# A nanobody against a Cucurbita acetyltransferase, edit by edit

The target was acetyltransferase At1g77540-like isoform X2 from Cucurbita, possibly a single domain of the full protein.

Target sequence: MATPNPIAGSGTNPPKIIWNDAQRRFETEDKKAYLQYVIKNQGKVIDMIHTFVPSSKRGLGLASHLCAAAFNHAAAHSLAVVPSCSYISDTFLPRNPTWNHLLYSEDKKSNL

The starting binder was a nanobody (VHH) of 112 residues: EVQLVESGGGLVQAGGSLRLSCVASGITIRDHAIAWYRQPPGNERDWVATILGDETYYADSVKGRFTVSRDNAKNTLYLQMNSLEPEDTATYYCWDFRKRIWGQGTLVTVSS

Co-folded model of the target and the binder:
Amino acid sequence: MATPNPIAGSGTNPPKIIWNDAQRRFETEDKKAYLQYVIKNQGKVIDMIHTFVPSSKRGLGLASHLCAAAFNHAAAHSLAVVPSCSYISDTFLPRNPTWNHLLYSEDKKSNL
Amino acid sequence: EVQLVESGGGLVQAGGSLRLSCVASGITIRDHAIAWYRQPPGNERDWVATILGDETYYADSVKGRFTVSRDNAKNTLYLQMNSLEPEDTATYYCWDFRKRIWGQGTLVTVSS
Repeated sequence: MATPNPIAGSGTNPPKIIWNDAQRRFETEDKKAYLQYVIKNQGKVIDMIHTFVPSSKRGLGLASHLCAAAFNHAAAHSLAVVPSCSYISDTFLPRNPTWNHLLYSEDKKSNL
Repeated sequence: EVQLVESGGGLVQAGGSLRLSCVASGITIRDHAIAWYRQPPGNERDWVATILGDETYYADSVKGRFTVSRDNAKNTLYLQMNSLEPEDTATYYCWDFRKRIWGQGTLVTVSS
């Protein structure tokens, strides 16, 4: 199945992910789980630096839902992604490899 | 220095088979998520297959025909390609998700 599970329910209501740009986060409605980012290269690059899910909420696919929301956002806004968060590089992207096409490339530094 | 070196490409008739190798140095391949990608002439790189621990994932276009595997003693990733079609013609690359590096590629040409 190529479709990631942030759309399909996990046996309960799927988590709604809120884009909170003031805090530079994608977060659950209760704000207890989130993906933190910074914006670089004059607004063209999103560096996804940290994904946090409290232990009481593990096993619900929240980290994957947070990442999917962030990658969908990057695609919609033509942002290149730096996956500084180890969960993203070691787990999320290997399981969702079609998102690799959004990753920031050193080849795009020629404009500096 | 981390390197990935692909080999085993060549010219093959449709319906035929090839086995590609990706030899890693500077990393222990067992500990990394590694994928095969391919770039058809004049096109973007497309994901083909990933190995992550004991899990394997395949693009729909190759499922049932291609098998990814790993030989930890040789620090080598393999792609067994069976029932090859002209649409499989591409330069094949391996990719390390953690280090974000590509190999140099190996060309596969499938003649009809």

Residues are numbered sequentially along each chain, not by an antibody scheme. All structures and effects described here were computed, and none was measured in an experiment.

The nanobody sat on a largely helical stretch near the target's C-terminus. Binder A33 in CDR1 and T50 in CDR2 lay against target P94. Also in CDR2, L52 and Y57 rested on target R95, with which E55 formed a salt bridge. From the framework, W47 touched target P97, while Y37 hydrogen-bonded to that proline's backbone and leaned on target N100.

In CDR3, binder W95 covered target N100 and L103, and F97 met target L93, P94 and P97. Binder R98 made a salt bridge with target D90, and R100 lay against P83 in a target strand.

Each variant was compared with the parent sequence, meaning the best design up to that point.

## 1. F97I

F97I, in CDR3, was predicted to be severely damaging. The binder's phenylalanine had lain against target L93, P94 and P97, but with isoleucine no reliable complex could be modelled. Isoleucine is hydrophobic too, yet smaller and branched near the backbone, so it probably could not replace a flat ring against these residues.

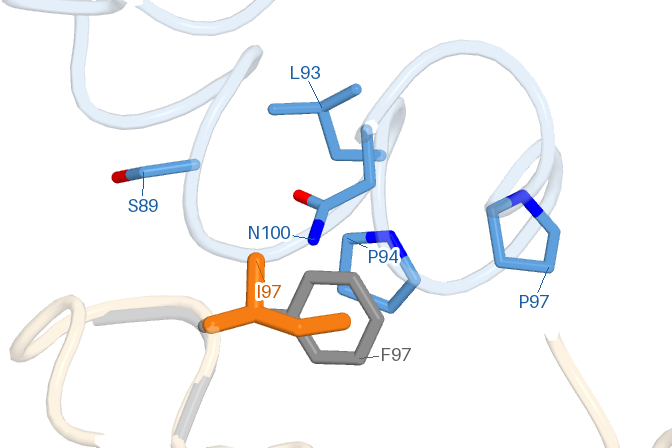
F97I laid onto the parent's pose near target L93, P94 and P97, with the old side chain gray, the new one orange and target residues blue. Each close-up shows one of several predicted models, with close polar atoms joined by dashes; a bond that most other predictions lack is treated as absent in the text.

## 2. T50V

The CDR2 edit T50V ranked higher than the starting design. Both the old and the new side chain rested on target P94. Valine has nearly the shape of threonine, with a methyl in place of the hydroxyl, and this fully nonpolar surface plausibly suited the proline ring better.

Elsewhere, binder F97 lost its contact with target P97, W95 added a hydrogen bond to target N100, and E55 now only grazed target R95. T50V was carried into the new parent sequence.

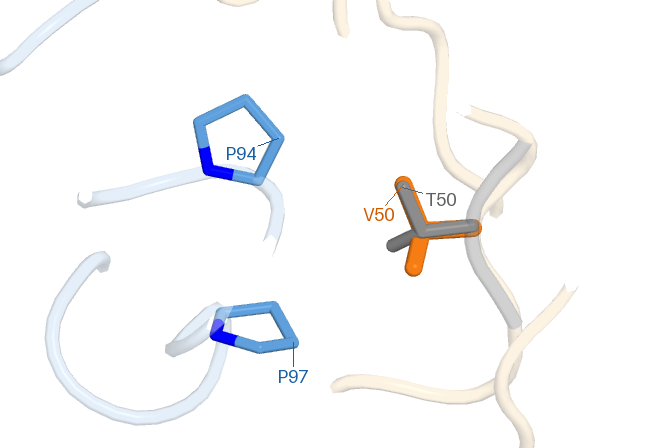
T50V beside target P94 and P97.

## 3. F97Y

F97Y was predicted to diminish binding sharply. In the parent sequence, binder F97 touched target L93 and P94; the tyrosine variant had no dependable placement. Tyrosine keeps the ring and adds only a hydroxyl, which may have lacked room or a hydrogen-bonding partner. Aromatic character alone was evidently insufficient.

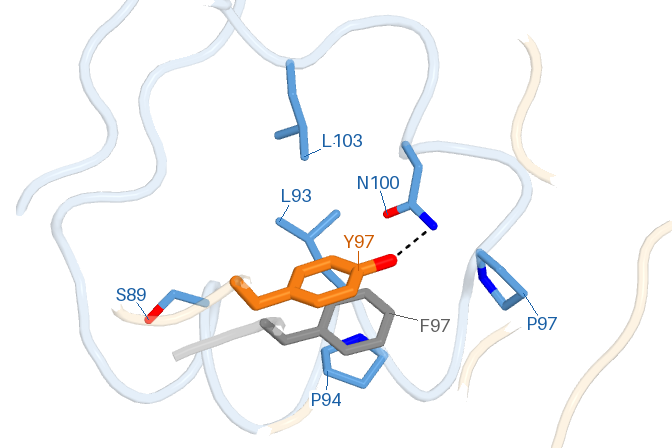
F97Y among target L93, P94, P97 and N100.

## 4. R98Y

With R98Y, in CDR3, the design ranked far lower. The binder's arginine had formed a salt bridge with target D90, and after the edit the arrangement of the two chains was uncertain. Tyrosine has no positive charge to offer an aspartate, so loss of the ion pair was a likely cause.

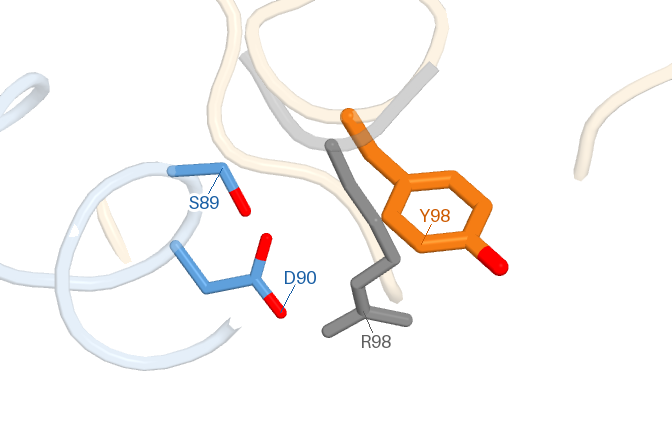
R98Y next to target S89 and D90.

## 5. W95F + F97L

Together, W95F + F97L were predicted to be strongly deleterious. Binder W95 had covered target N100 and L103 and hydrogen-bonded to the asparagine, while F97 met target L93 and P94. The variant yielded no trustworthy pose. Phenylalanine lacks tryptophan's ring NH and leucine lacks a ring altogether, but this pair could not show how much each loss mattered.

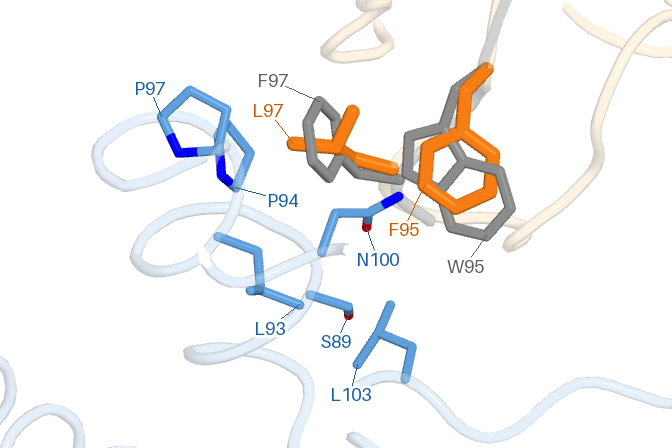
W95F + F97L overlaid on the parent's pose, with target L93, P94, N100 and L103.

## 6. E55Q + F97Y

A steep drop in rank followed E55Q + F97Y, and the model could not settle the binder on the target. Binder E55, in CDR2, had only brushed target R95, and glutamine removed its charge while keeping its size. Since F97Y alone had been highly damaging at the contact with target L93 and P94, E55Q offered no rescue, and its own effect stayed unknown.

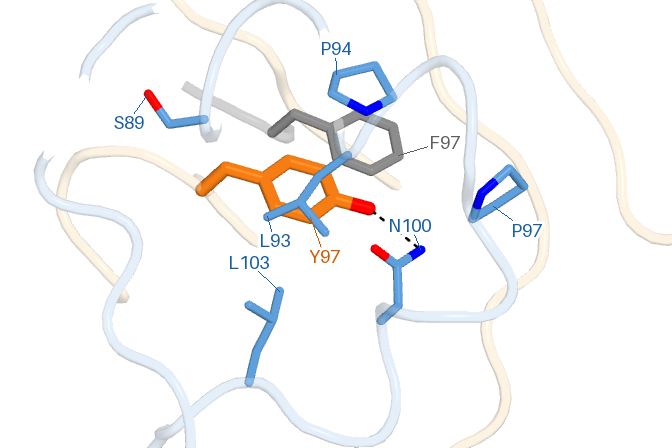
The F97Y edit of this variant, with target L93, P94 and P97.

## 7. E55G + F97Y

E55G + F97Y was predicted to be very harmful. Glycine removed the binder side chain that had skimmed target R95 and would be expected to loosen CDR2. Again no convincing complex emerged. The tyrosine, replacing the ring that touched target L93 and P94, was enough to account for this, so little could be learned about glycine.

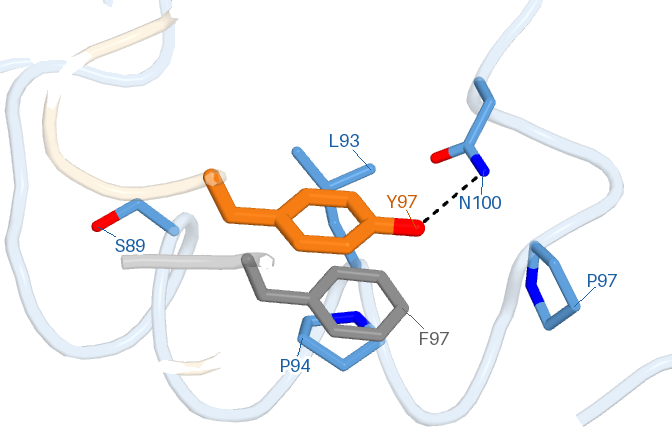
F97Y in this variant, near target S89, L93 and P94.

## 8. R100K

R100K, in CDR3, ranked far below the parent sequence. Binder R100 had lain against target P83, whereas the lysine variant could not be placed with confidence. Both residues are positive, so charge alone did not suffice. Arginine's longer reach and flat guanidinium group may have fitted the proline better, though that contact hardly explained so large an effect.

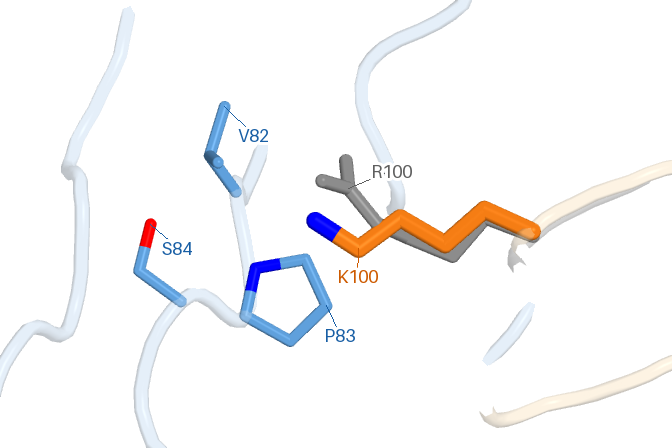
R100K superimposed on the parent's pose beside target V82, P83 and S84.

## 9. E55A + R100W

The prediction for E55A + R100W was heavily damaging, with the binding geometry left unresolved. Alanine shortened a binder side chain that scarcely reached target R95, and tryptophan put a bulky, uncharged ring system where arginine had met target P83. Given the lysine result, position 100 was the likelier source, but neither edit was tried alone.

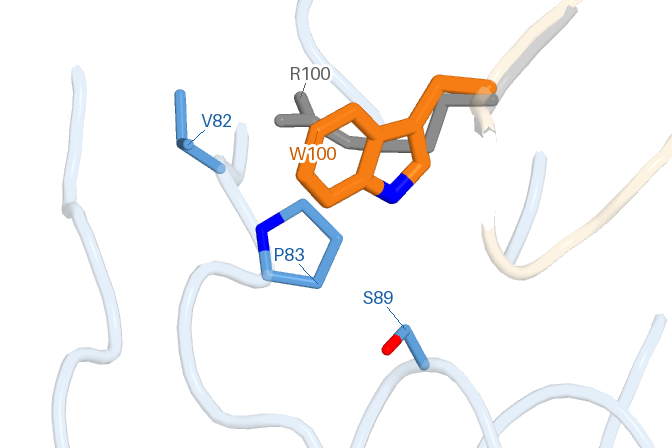
The R100W edit set on the parent's pose near target V82, P83 and S89.

## 10. L52D

L52D, in CDR2, was predicted to diminish binding greatly. The binder's leucine had nestled against target P94 and R95, and aspartate gave no credible pose. An acid near an arginine can look attractive, but much of an arginine side chain is hydrocarbon. A short, charged residue probably sacrificed nonpolar packing without making a compensating ion pair.

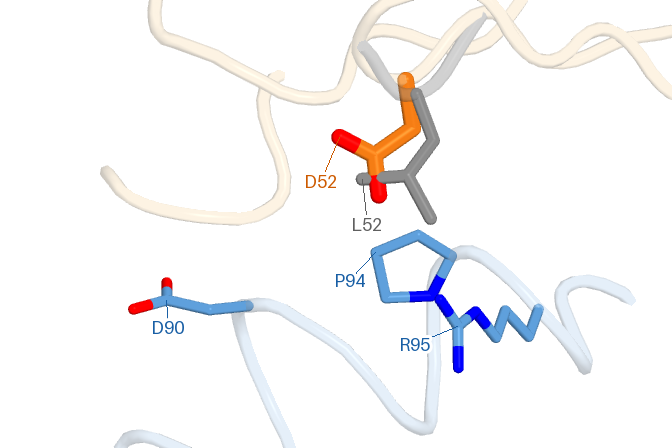
L52D placed on the parent's pose, with target D90, P94 and R95.

## 11. F97L + R98H

The double edit F97L + R98H ranked much lower. It altered neighboring CDR3 residues, one resting on target L93 and P94 and the other paired with target D90, and the resulting model was unreliable. Histidine is shorter than arginine and mostly uncharged at neutral pH, making it a doubtful salt-bridge partner. Its share could not be separated from that of leucine.

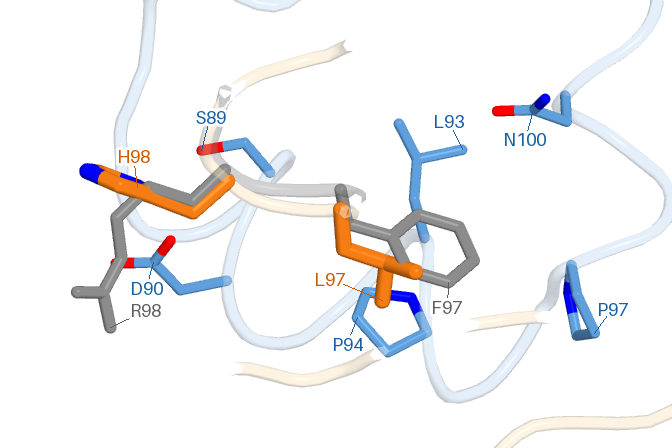
F97L + R98H mapped onto the parent's pose near target D90, L93 and P94.

## 12. A33E

A33E, in CDR1, was predicted to be markedly deleterious. The binder's alanine had set its methyl group against target P94; with glutamate, no well-defined complex was found. A long, charged side chain may have crowded this close contact, and burying a carboxylate against a proline is generally costly.

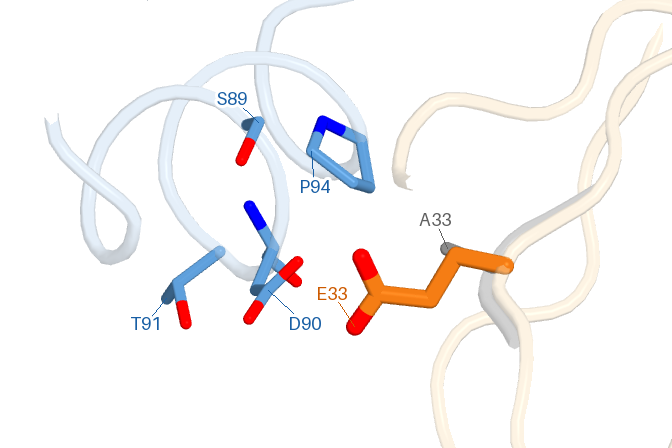
A33E laid onto the parent's pose beside target D90, T91 and P94.

## 13. F97L

On its own, F97L was predicted to be very harmful. The binder's contact with target L93 and P94 gave way to an uncertain pose. Leucine branches farther from the backbone than isoleucine yet fared similarly, suggesting that the missing ring mattered more than the branch point. This edit alone could therefore account for variants 5 and 11.

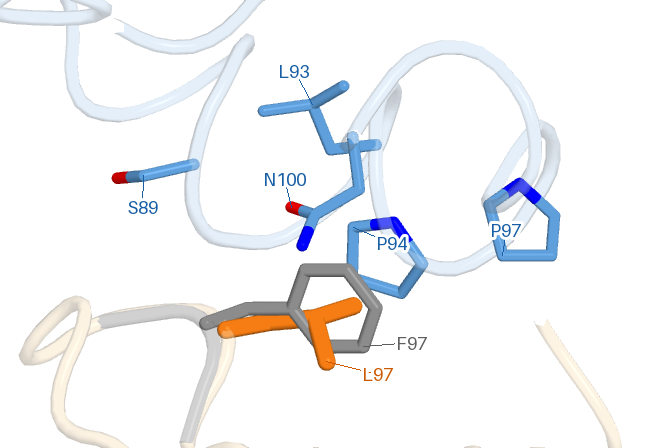
F97L overlaid on the parent's pose among target L93, P94 and P97.

## 14. F97L + R100F

Combining F97L + R100F lowered the rank drastically. One edit took the binder's ring away from target L93 and P94, and the other introduced a ring where arginine had touched target P83. The chains could not be confidently paired. Because F97L was so damaging by itself, this showed only that R100F did not compensate.

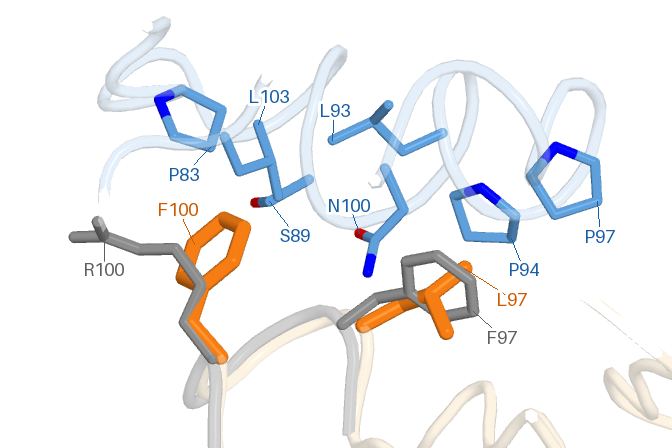
F97L + R100F superimposed on the parent's pose, with target P83, L93 and P94.

## 15. W95F + F97H

W95F + F97H was predicted to be severely deleterious, leaving the complex poorly determined. Phenylalanine could not supply the hydrogen bond from binder W95 to target N100, and offered less surface toward target L103. Histidine presented a smaller, more polar ring to target L93 and P94. Either change could have been responsible.

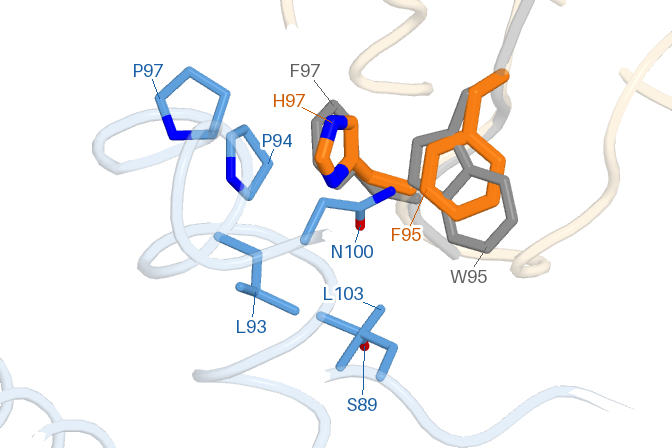
W95F + F97H set on the parent's pose near target L93, P94, N100 and L103.

## 16. F97E

F97E fell far beneath the parent sequence in rank. Glutamate put a negative charge where the binder's ring had met nonpolar target L93 and P94, and no secure placement resulted. With isoleucine, leucine and tyrosine, it pointed to a site that needed both the shape and the nonpolar character of phenylalanine.

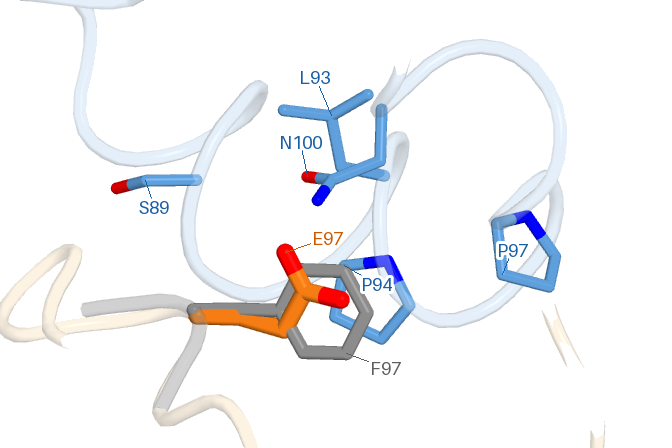
F97E placed on the parent's pose among target L93, P94 and P97.

## 17. R30S + I34M

R30S + I34M, both in CDR1, was predicted to boost binding substantially. Neither binder position touched the target consistently, before or after. Elsewhere, binder Y57 regained the contact with target R95 that it had in the starting design, and E55 again formed a salt bridge with that arginine.

The contacts did not reveal how the edits acted. Serine removed a long, charged side chain, and methionine was a more flexible hydrophobic neighbor for binder A33, so the loops may have settled differently. Neither edit could be credited separately. Both joined T50V in the new parent sequence.

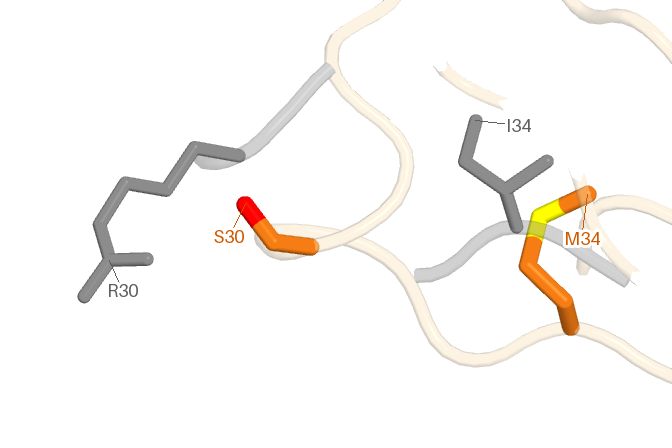
R30S + I34M, with no target residue close enough to be drawn.

## 18. E55R + F97L

Against this parent sequence, E55R + F97L was predicted to be highly damaging, and it gave no dependable pose. Arginine reversed the charge of binder E55, replacing its salt bridge to target R95 with probable repulsion. Leucine again removed the ring from target L93 and P94. As F97L had been very harmful alone in the previous background, the cost of the reversal remained unknown.

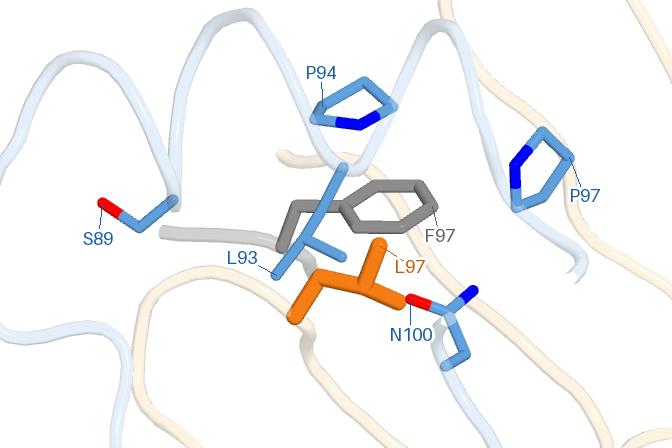
The F97L edit of this variant, beside target L93, P94 and P97.

## 19. L52E + W95N

L52E + W95N ranked far lower. Binder L52 had rested on target P94 and R95, and W95 on target N100 and L103, with a hydrogen bond to the former. The variant's position on the target was unclear. Glutamate echoed the acidic edit of variant 10, while asparagine can hydrogen-bond but lacks tryptophan's broad surface. Both plausibly cost nonpolar packing, in unknown proportions.

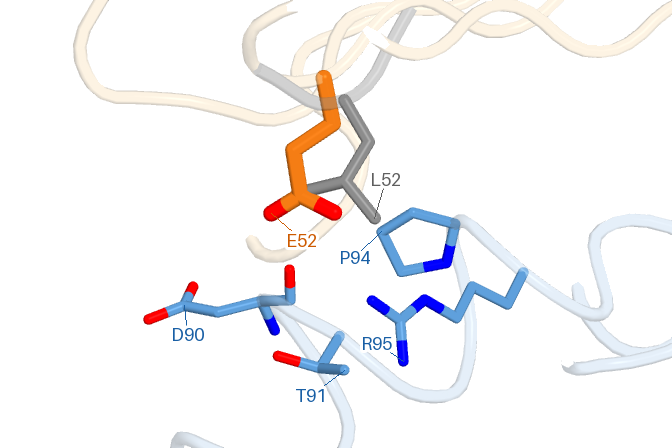
The L52E edit mapped onto the parent's pose near target T91, P94 and R95.

## The final design and what the target wants

The best design overall was variant 17, carrying R30S + I34M + T50V. It ranked far higher than the start, and its predicted interface was confident.

Final sequence: EVQLVESGGGLVQAGGSLRLSCVASGITISDHAMAWYRQPPGNERDWVAVILGDETYYADSVKGRFTVSRDNAKNTLYLQMNSLEPEDTATYYCWDFRKRIWGQGTLVTVSS

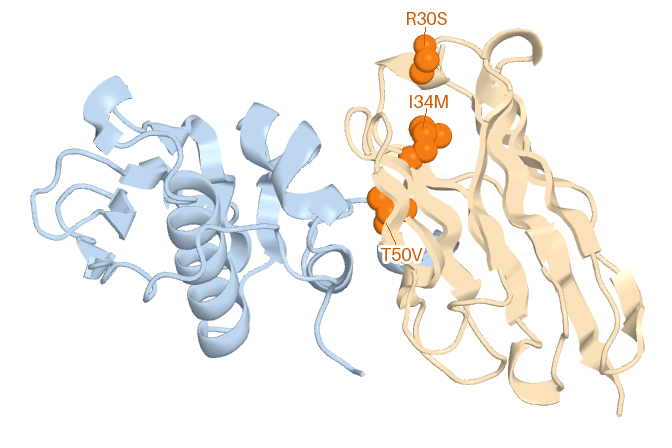
The final complex, with the target pale blue, the binder pale orange and the side chains changed from the start as orange spheres.

The predictions favored closely fitting nonpolar side chains around target P94. On the binder, that meant phenylalanine at 97, which also met target L93; small alanine at 33; leucine at 52; and valine rather than threonine at 50. In the final model, V50 also reached target P97.

Around this patch, the predictions favored keeping binder R98 paired with target D90 and binder R100 against target P83. Binder W95 contacted target N100 and L103, E55 and Y57 contacted target R95, and framework Y37 and W47 flanked target P97. W95 and E55 were never edited alone, and the other three not at all, so their importance was inferred from contacts. Away from the target, S30 and M34 were favored as a pair.

The predictions argued against acidic residues at binder positions 33, 52 and 97, and against trading the charge at 98 for tyrosine. They also disfavored swaps that looked conservative: tyrosine, leucine or isoleucine for F97, and lysine for R100.